Designing a minibinder against the PP2A 55 kDa regulatory subunit B

This site on the 55 kDa regulatory subunit B of serine/threonine-protein phosphatase 2A poses a mixed chemical problem: a strand edge offers backbone hydrogen bonds, while nonpolar side chains lie close to charges of both signs. All structures and binding effects here are computed estimates, presumably reasonable but not measured.

Target sequence: MDTEGPIEPDQTFEPVDQITWKFNQVKGNIDADVHTEADVISCVEFSHDGEYLATGDKGGRVVIFQRDQSGKNTVYSAFQSHEHEFDYLKSLEIDEKINQIRWLKKKNAANFILSTNDKTIKLWKMSE

Starting binder, 64 residues: GVFFAIFEAEDEDGRRRRLVLLVQLDDGDDDAELLEFSTPDDEDVSAEEAAYLFKKNADRIFSR

Folding the sequences together gives this model.
């Protein structure tokens, strides 16, 4: 009885700095059946620690999602950030669409968000 | 329409990594446009990598 078969030493595999990304969720309107144009998402931004995801839409709303323990992102907070305005000095309508969201670096336990439309930057403190 | 897709990964140190893609797909067109992407601090993801990830996962995203 030969028990032969060279025992191959395990090859040293140096892991390359590779990350395997896995799809988690999709949200928003994949189909053309959007309820309204105002609900169209216009920007996305993760918080610095990745716990929250902020989204803005063309209707001036900000929605904040938080990752739950099961790995799903669920609505944590939602608010009307900007409203349609008219600038009588310039005879211009000012769209409420959210153009950009930025999270401030945490200096304490509070989270702060900046949101912008074409004219105004607003600062928000996240609250329950 | 416009939608966003969230991806997650685990790095070598066991830390969770997250990525979101904001995508536009017009009616009658299979070619989607990546409008924006975001990661938490430090951006190890380039625009080229984000586009690749979207293409690689399109079937899963759209098969729902």
């Amino acid at each position: 009885m030969d028990t032969e078969g060279p025992i191959e030493p395990d090859q040293t595999f140096e892991p390359v700095d590779q990350i395997t990304w896995k799809f988690n969720q999709v949200k928003g309107n994949i189909d053309a059946d959007v309820h309204t144009e105002a609900d169209v998402i216009s920007c996305v931004e993760f918080s610095h620690d990745g716990e929250y995801l902020a989204t803005g839409d063309k209707g001036g709303r900000v929605v904040i999602f938080q990752r739950d323990q099961s790995g799903k992102n669920t609505v944590y907070s939602a608010f009307q950030s900007h409203e349609h305005e008219f600038d009588y000095l310039k005879s211009l309508e000012i769209d409420e669409k959210i153009n950009q969201i930025r999270w401030l670096k945490k200096k304490n336990a509070a989270n702060f968000i900046l949101s912008t439309n074409d004219k105004t930057i607003k600062l928000w403190k996240m609250s329950e | 329409g416009v939608f966003f897709a969230i991806f997650e990964a685990e790095d070598e140190d066991g830390r969770r990594r997250r990525l979101v893609l904001l995508v536009q797909l017009d009616d009658g067109d299979d070619d989607a446009e990546l409008l924006e992407f975001s990661t938490p601090d430090d951006e190890d993801v380039s625009a080229e990598e984000a586009a690749y990830l979207f293409k690689k996962n399109a079937d899963r995203i759209f098969s729902r």

The binder's first strand pairs with the target between Lys22 and Asn29, and its other strands, loops and helix add contacts. Each variant carries substitutions in the reference, the best binder so far, and is compared with it.

The Arg16His+Leu19Val variant is predicted to lose affinity. On the second strand, Val19 still meets target Trp21, but His16 only grazes target Arg67, which the arginine lay against. Binder Glu8 and Arg18 also lose packing there, suggesting a loosened polar cluster.

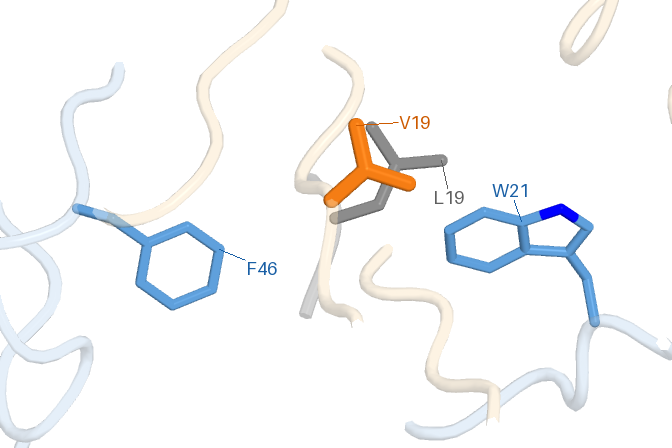
Leu19Val near target Trp21 and Phe46, with the old side chain gray, the new one orange and the target's residues blue. In every panel, a dashed line is a polar contact in that particular model; some don't hold up in repeat predictions, and the text doesn't count them.

Asp30Gly+Arg64Gln is likely beneficial for binding, by prediction. Position 30 makes no stable contact either way, but terminal Gln64, unlike the arginine, settles against target Phe23 and Val26, and binder Arg60 also reaches that phenylalanine. Better coverage of this patch may help, though neither substitution is isolated. Both enter the reference.

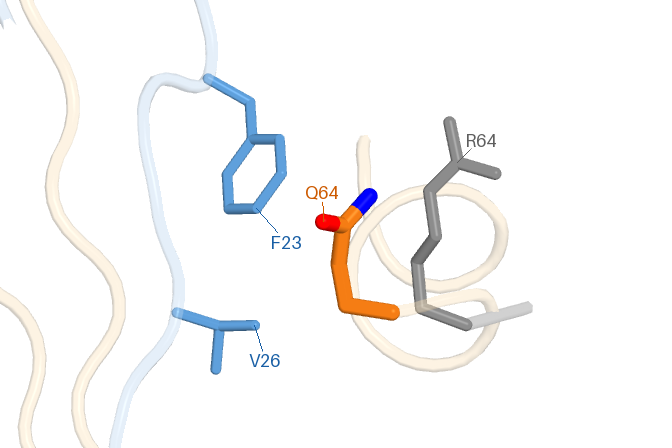
Arg64Gln with target Phe23 and Val26.

The Val45Thr+Glu49Asp variant's predicted affinity sinks below the reference. Loop position 45 only brushes target Trp21 before and after. Helix residue Glu49 hydrogen-bonds to that tryptophan, whereas Asp49, perhaps too short, merely skims target Pro15.

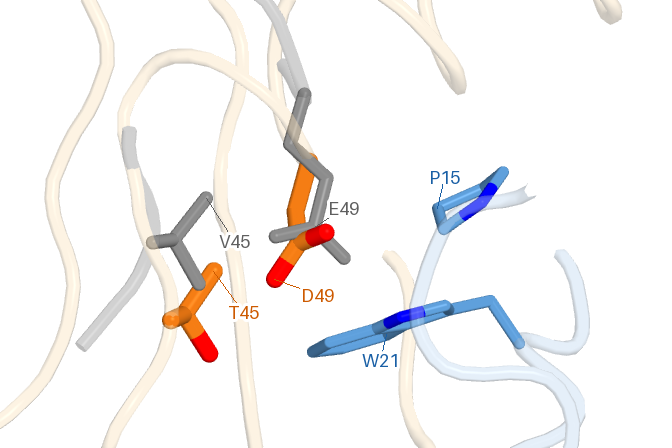
Val45Thr+Glu49Asp near target Pro15 and Trp21, with the old binder laid onto the new pose.

The Phe7Asn+Leu22Lys variant loses much of its predicted affinity. In the reference, strand residue Phe7 rests on target Lys22 and Phe23, and binder Leu22 on target Ile41, Cys43 and Val44. The variant cannot be placed reliably, so a penalty for making these contacts polar is only an inference.

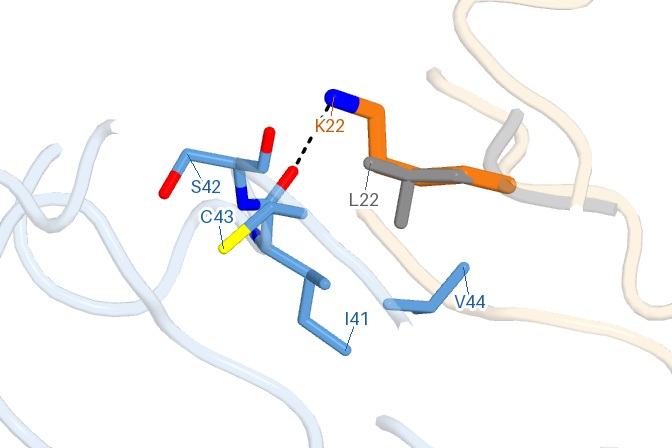
Leu22Lys with target Ile41, Cys43 and Val44.

Phe7Val+Gln64Trp is expected to be strongly detrimental to binding. Val7 touches target Trp21 and Lys22, and Trp64 lies on target Val26 and Ile30. Both positions let go of target Phe23, and uncovering that ring may be costly.

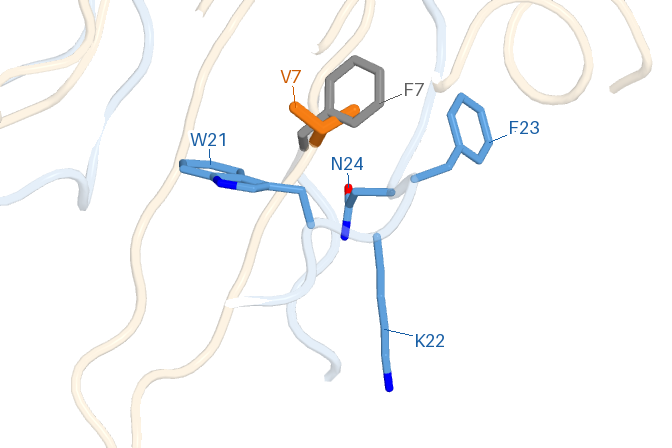
Phe7Val beside target Trp21, Lys22 and Phe23.

The Glu8Asn+Arg18Leu variant's computed affinity falls below the reference. Asn8 keeps the first strand's backbone bond to target Lys22 but loses the salt bridge to target Arg67 and the hydrogen bond to target Asn24. Leu18 still covers target Phe46 but cannot reproduce arginine's hydrogen bonds to target Gly50 and Asn73. Packing alone seems a poor replacement.

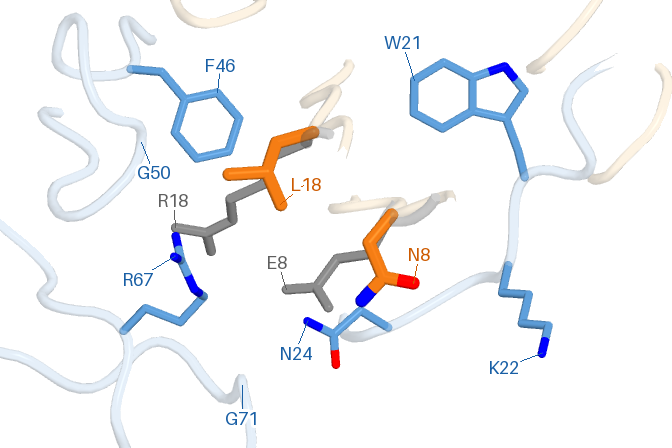
Glu8Asn+Arg18Leu among target Lys22, Asn24, Phe46, Gly50 and Arg67.

The Leu22Glu+Glu36Gln variant suffers a large predicted loss of affinity. No dependable pose emerges. On the third strand, Gln36 should ease repulsion from target Glu45, but Glu22 would bring charge against target Ile41 and Val44. That echoes the lysine tried there, although neither is tested alone.

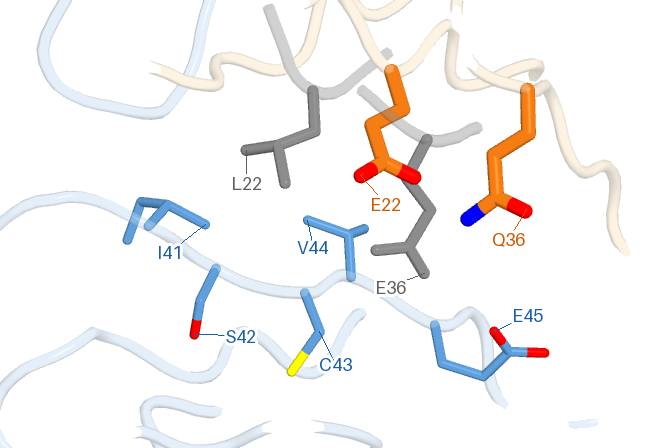
Leu22Glu+Glu36Gln along target Ile41 through Glu45.

Pro40Thr+Ile61Phe is predicted to be very harmful to binding. Thr40 retains contact with target Phe46 and Gly50, but its loop neighbor Asp41 loses the backbone bond to target His48, so proline may have held the loop in shape. In the helix, Phe61 keeps target Phe23 but gives up target Val26.

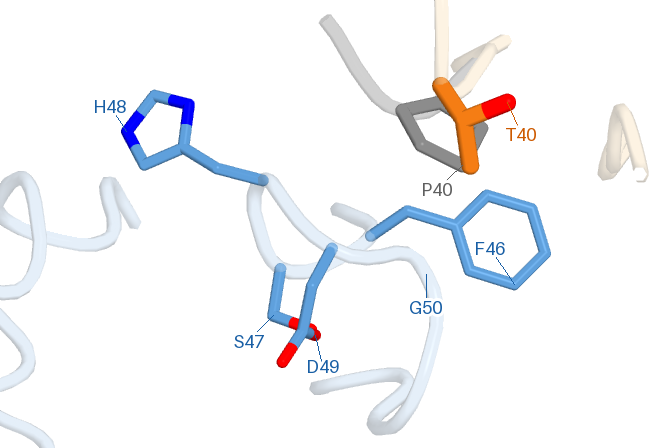
Pro40Thr beside target Phe46, His48 and Gly50.

The Phe3Ile+Leu19Lys variant's modelled affinity drops far below the reference. On the first strand, Ile3 keeps target Val26 and Ile30 but misses target Gly28. Lys19 stays against target Trp21, adding charge to a hydrophobic contact. Either change could matter, as could the lost backbone bond between binder Asp41 and target His48.

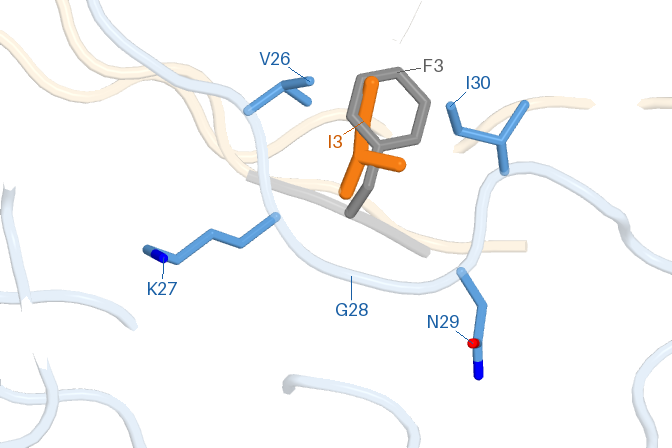
Phe3Ile with target Val26, Gly28 and Ile30.

The Ile6Arg+Arg18His variant is predicted to lose affinity sharply. Arg6 preserves strand pairing and bonds to the backbone of target Gly71, but leaves target Leu53 and approaches the like charge of target Arg67. His18 retains only target Phe46. Binder Phe4 also slips off target Ile41 and Val44, suggesting a disturbed hydrophobic center.

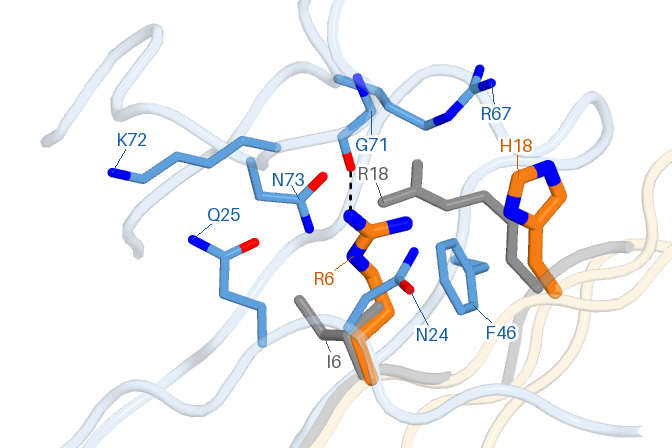
Ile6Arg+Arg18His among target Asn24, Phe46, Arg67, Gly71 and Asn73.

Ile61His+Gln64Arg is expected to be detrimental to binding. His61 holds target Phe23 but not target Val26, and the restored Arg64 releases both. This fits the earlier suggestion that covering this patch helps.

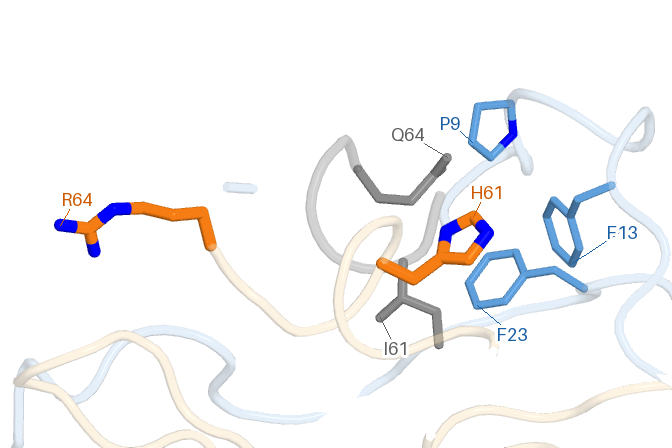
Ile61His+Gln64Arg with target Pro9, Phe13 and Phe23, the old binder overlaid on the new pose.

The Asp26Pro+Asn57Glu variant's predicted affinity sinks far below the reference. Binder position 26 has no lasting target contact, and helix position 57 loses only a glancing touch on target Phe23, so direct contacts explain little. Proline may distort the second strand, where Arg18 loses its hydrogen bond to target Asn73.

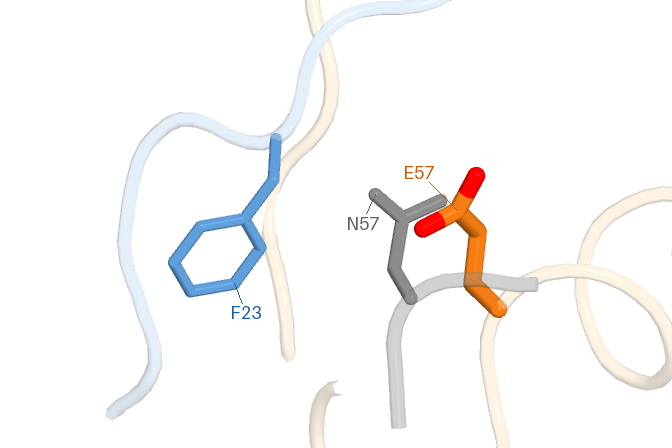
Asn57Glu near target Phe23.

The Phe7His+Arg18Ala variant loses a great deal of computed affinity. His7 keeps phenylalanine's partners, target Lys22 and Phe23, though it is more polar. Ala18 touches target Phe46 but cannot reach target Gly50, Arg67 or Asn73, plausibly weakening the polar cluster again.

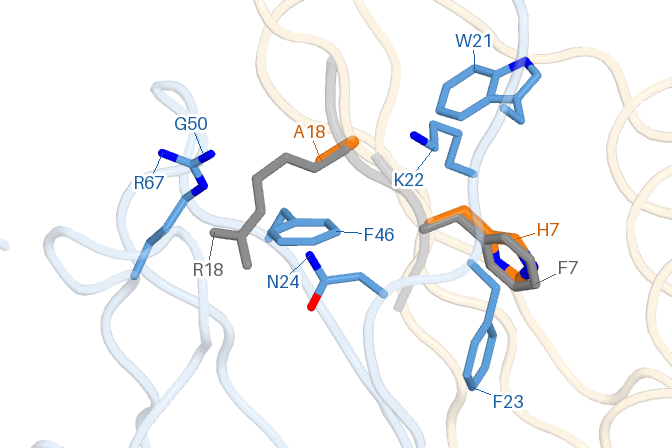
Phe7His+Arg18Ala with target Lys22, Phe23, Phe46, Gly50 and Arg67.

Leu53His+Arg60Met is modelled as unfavorable for binding. These helix positions still meet target Trp21 and Phe23, respectively, so their contacts give no clear cause. Elsewhere, binder Glu8 loses its hydrogen bond to target Asn24, and binder Phe62 leaves target Ile30.

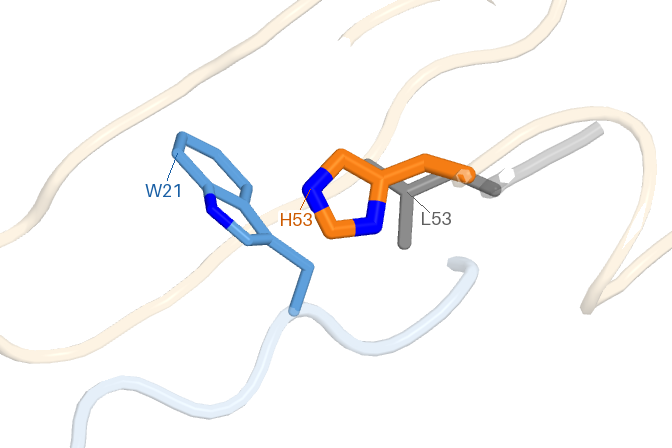
Leu53His beside target Trp21.

The Glu8Lys+Glu49Leu variant's expected affinity falls far below the reference. Lys8 keeps its backbone pairing, but the reversed charge removes the salt bridge to target Arg67, and the bond to target Asn24 goes too. Leu49 trades the hydrogen bond to target Trp21 for contact with target Pro15. Both positions may contribute.

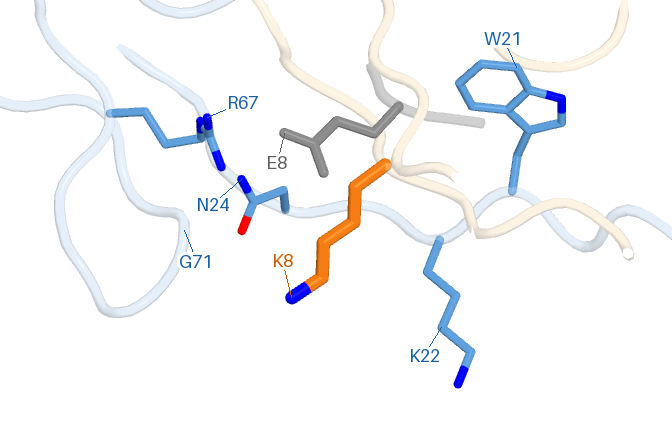
Glu8Lys near target Lys22, Asn24 and Arg67.

The Asp26Glu+Ile61Val variant is predicted to lose affinity. Glu26, like the aspartate, forms no persistent contact. The smaller Val61 keeps target Phe23 but not target Val26, and binder Phe62 leaves target Ile30, suggesting a less snug helix.

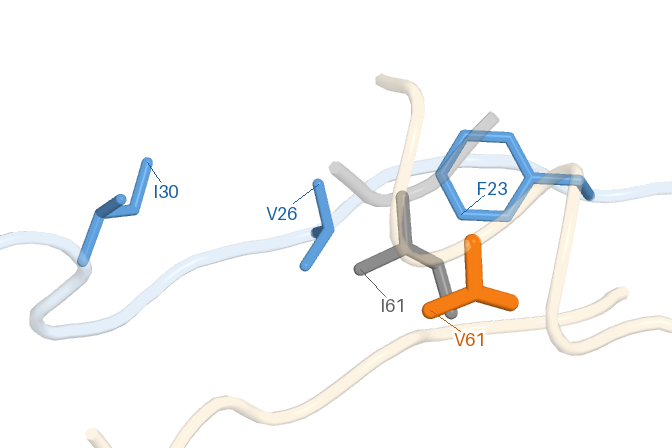
Ile61Val with target Phe23, Val26 and Ile30.

Phe3Arg+Ala50Arg is predicted to be beneficial for binding. Arg3 keeps phenylalanine's contacts with target Val26, Gly28 and Ile30 and adds a hydrogen bond to the glycine's backbone, as suits a long chain with a polar tip. Arg50 in the helix has no stable target partner, though its neighbor Glu49 now lies against target Trp21. These gains apparently outweigh losses that include binder Val2's backbone bond to target Asn29. The credit cannot be divided, and both substitutions are kept.

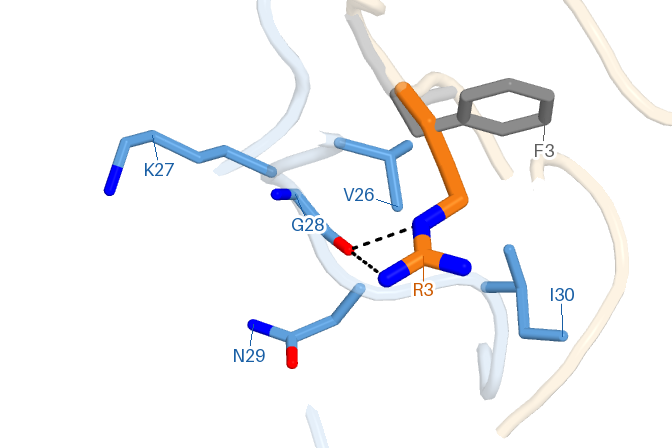
Phe3Arg along target Val26 through Ile30.

The best design overall is Phe3Arg+Asp30Gly+Ala50Arg+Arg64Gln, which has a confidently modelled interface and is predicted to bind better than the start.

Final sequence: GVRFAIFEAEDEDGRRRRLVLLVQLDDGDGDAELLEFSTPDDEDVSAEERAYLFKKNADRIFSQ

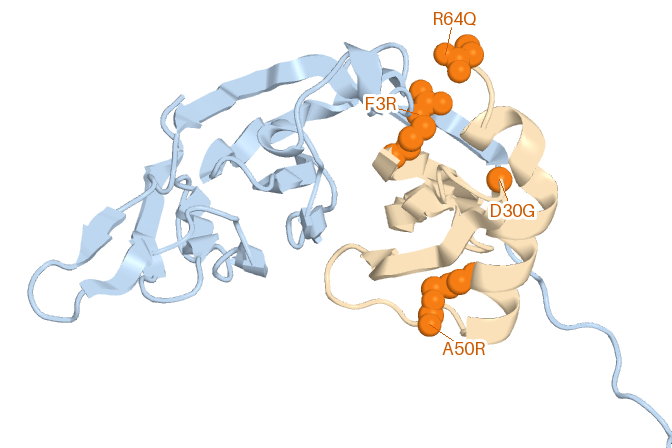
The final complex, with the target pale blue, the binder pale orange and side chains that differ from the start as orange spheres.

Because substitutions come in pairs, preferences at single positions remain inferences. The predictions favor a paired edge strand backed by hydrophobic binder residues Phe4, Ile6, Val20 and Leu22, covering target Ile41, Val44, Phe46 and Leu53. They also favor binder Phe7 against target Phe23, and a side chain at position 3 that reaches target Gly28, as arginine does.

Around this center, they favor binder Glu8 facing target Arg67 and Asn24, binder Arg18 bonding to target Gly50 and Asn73, and binder Pro40 in the loop. Target Trp21 seems best served by binder Glu49 and the leucines at 19 and 53. Binder Ile61 and Gln64 fare better than the alternatives tried, though neither keeps a steady contact in the final model. The predictions argue against charge at binder positions 6, 19 and 22, a positive residue at 8, shorter side chains at 7, 18 and 49, and possibly proline within the second strand.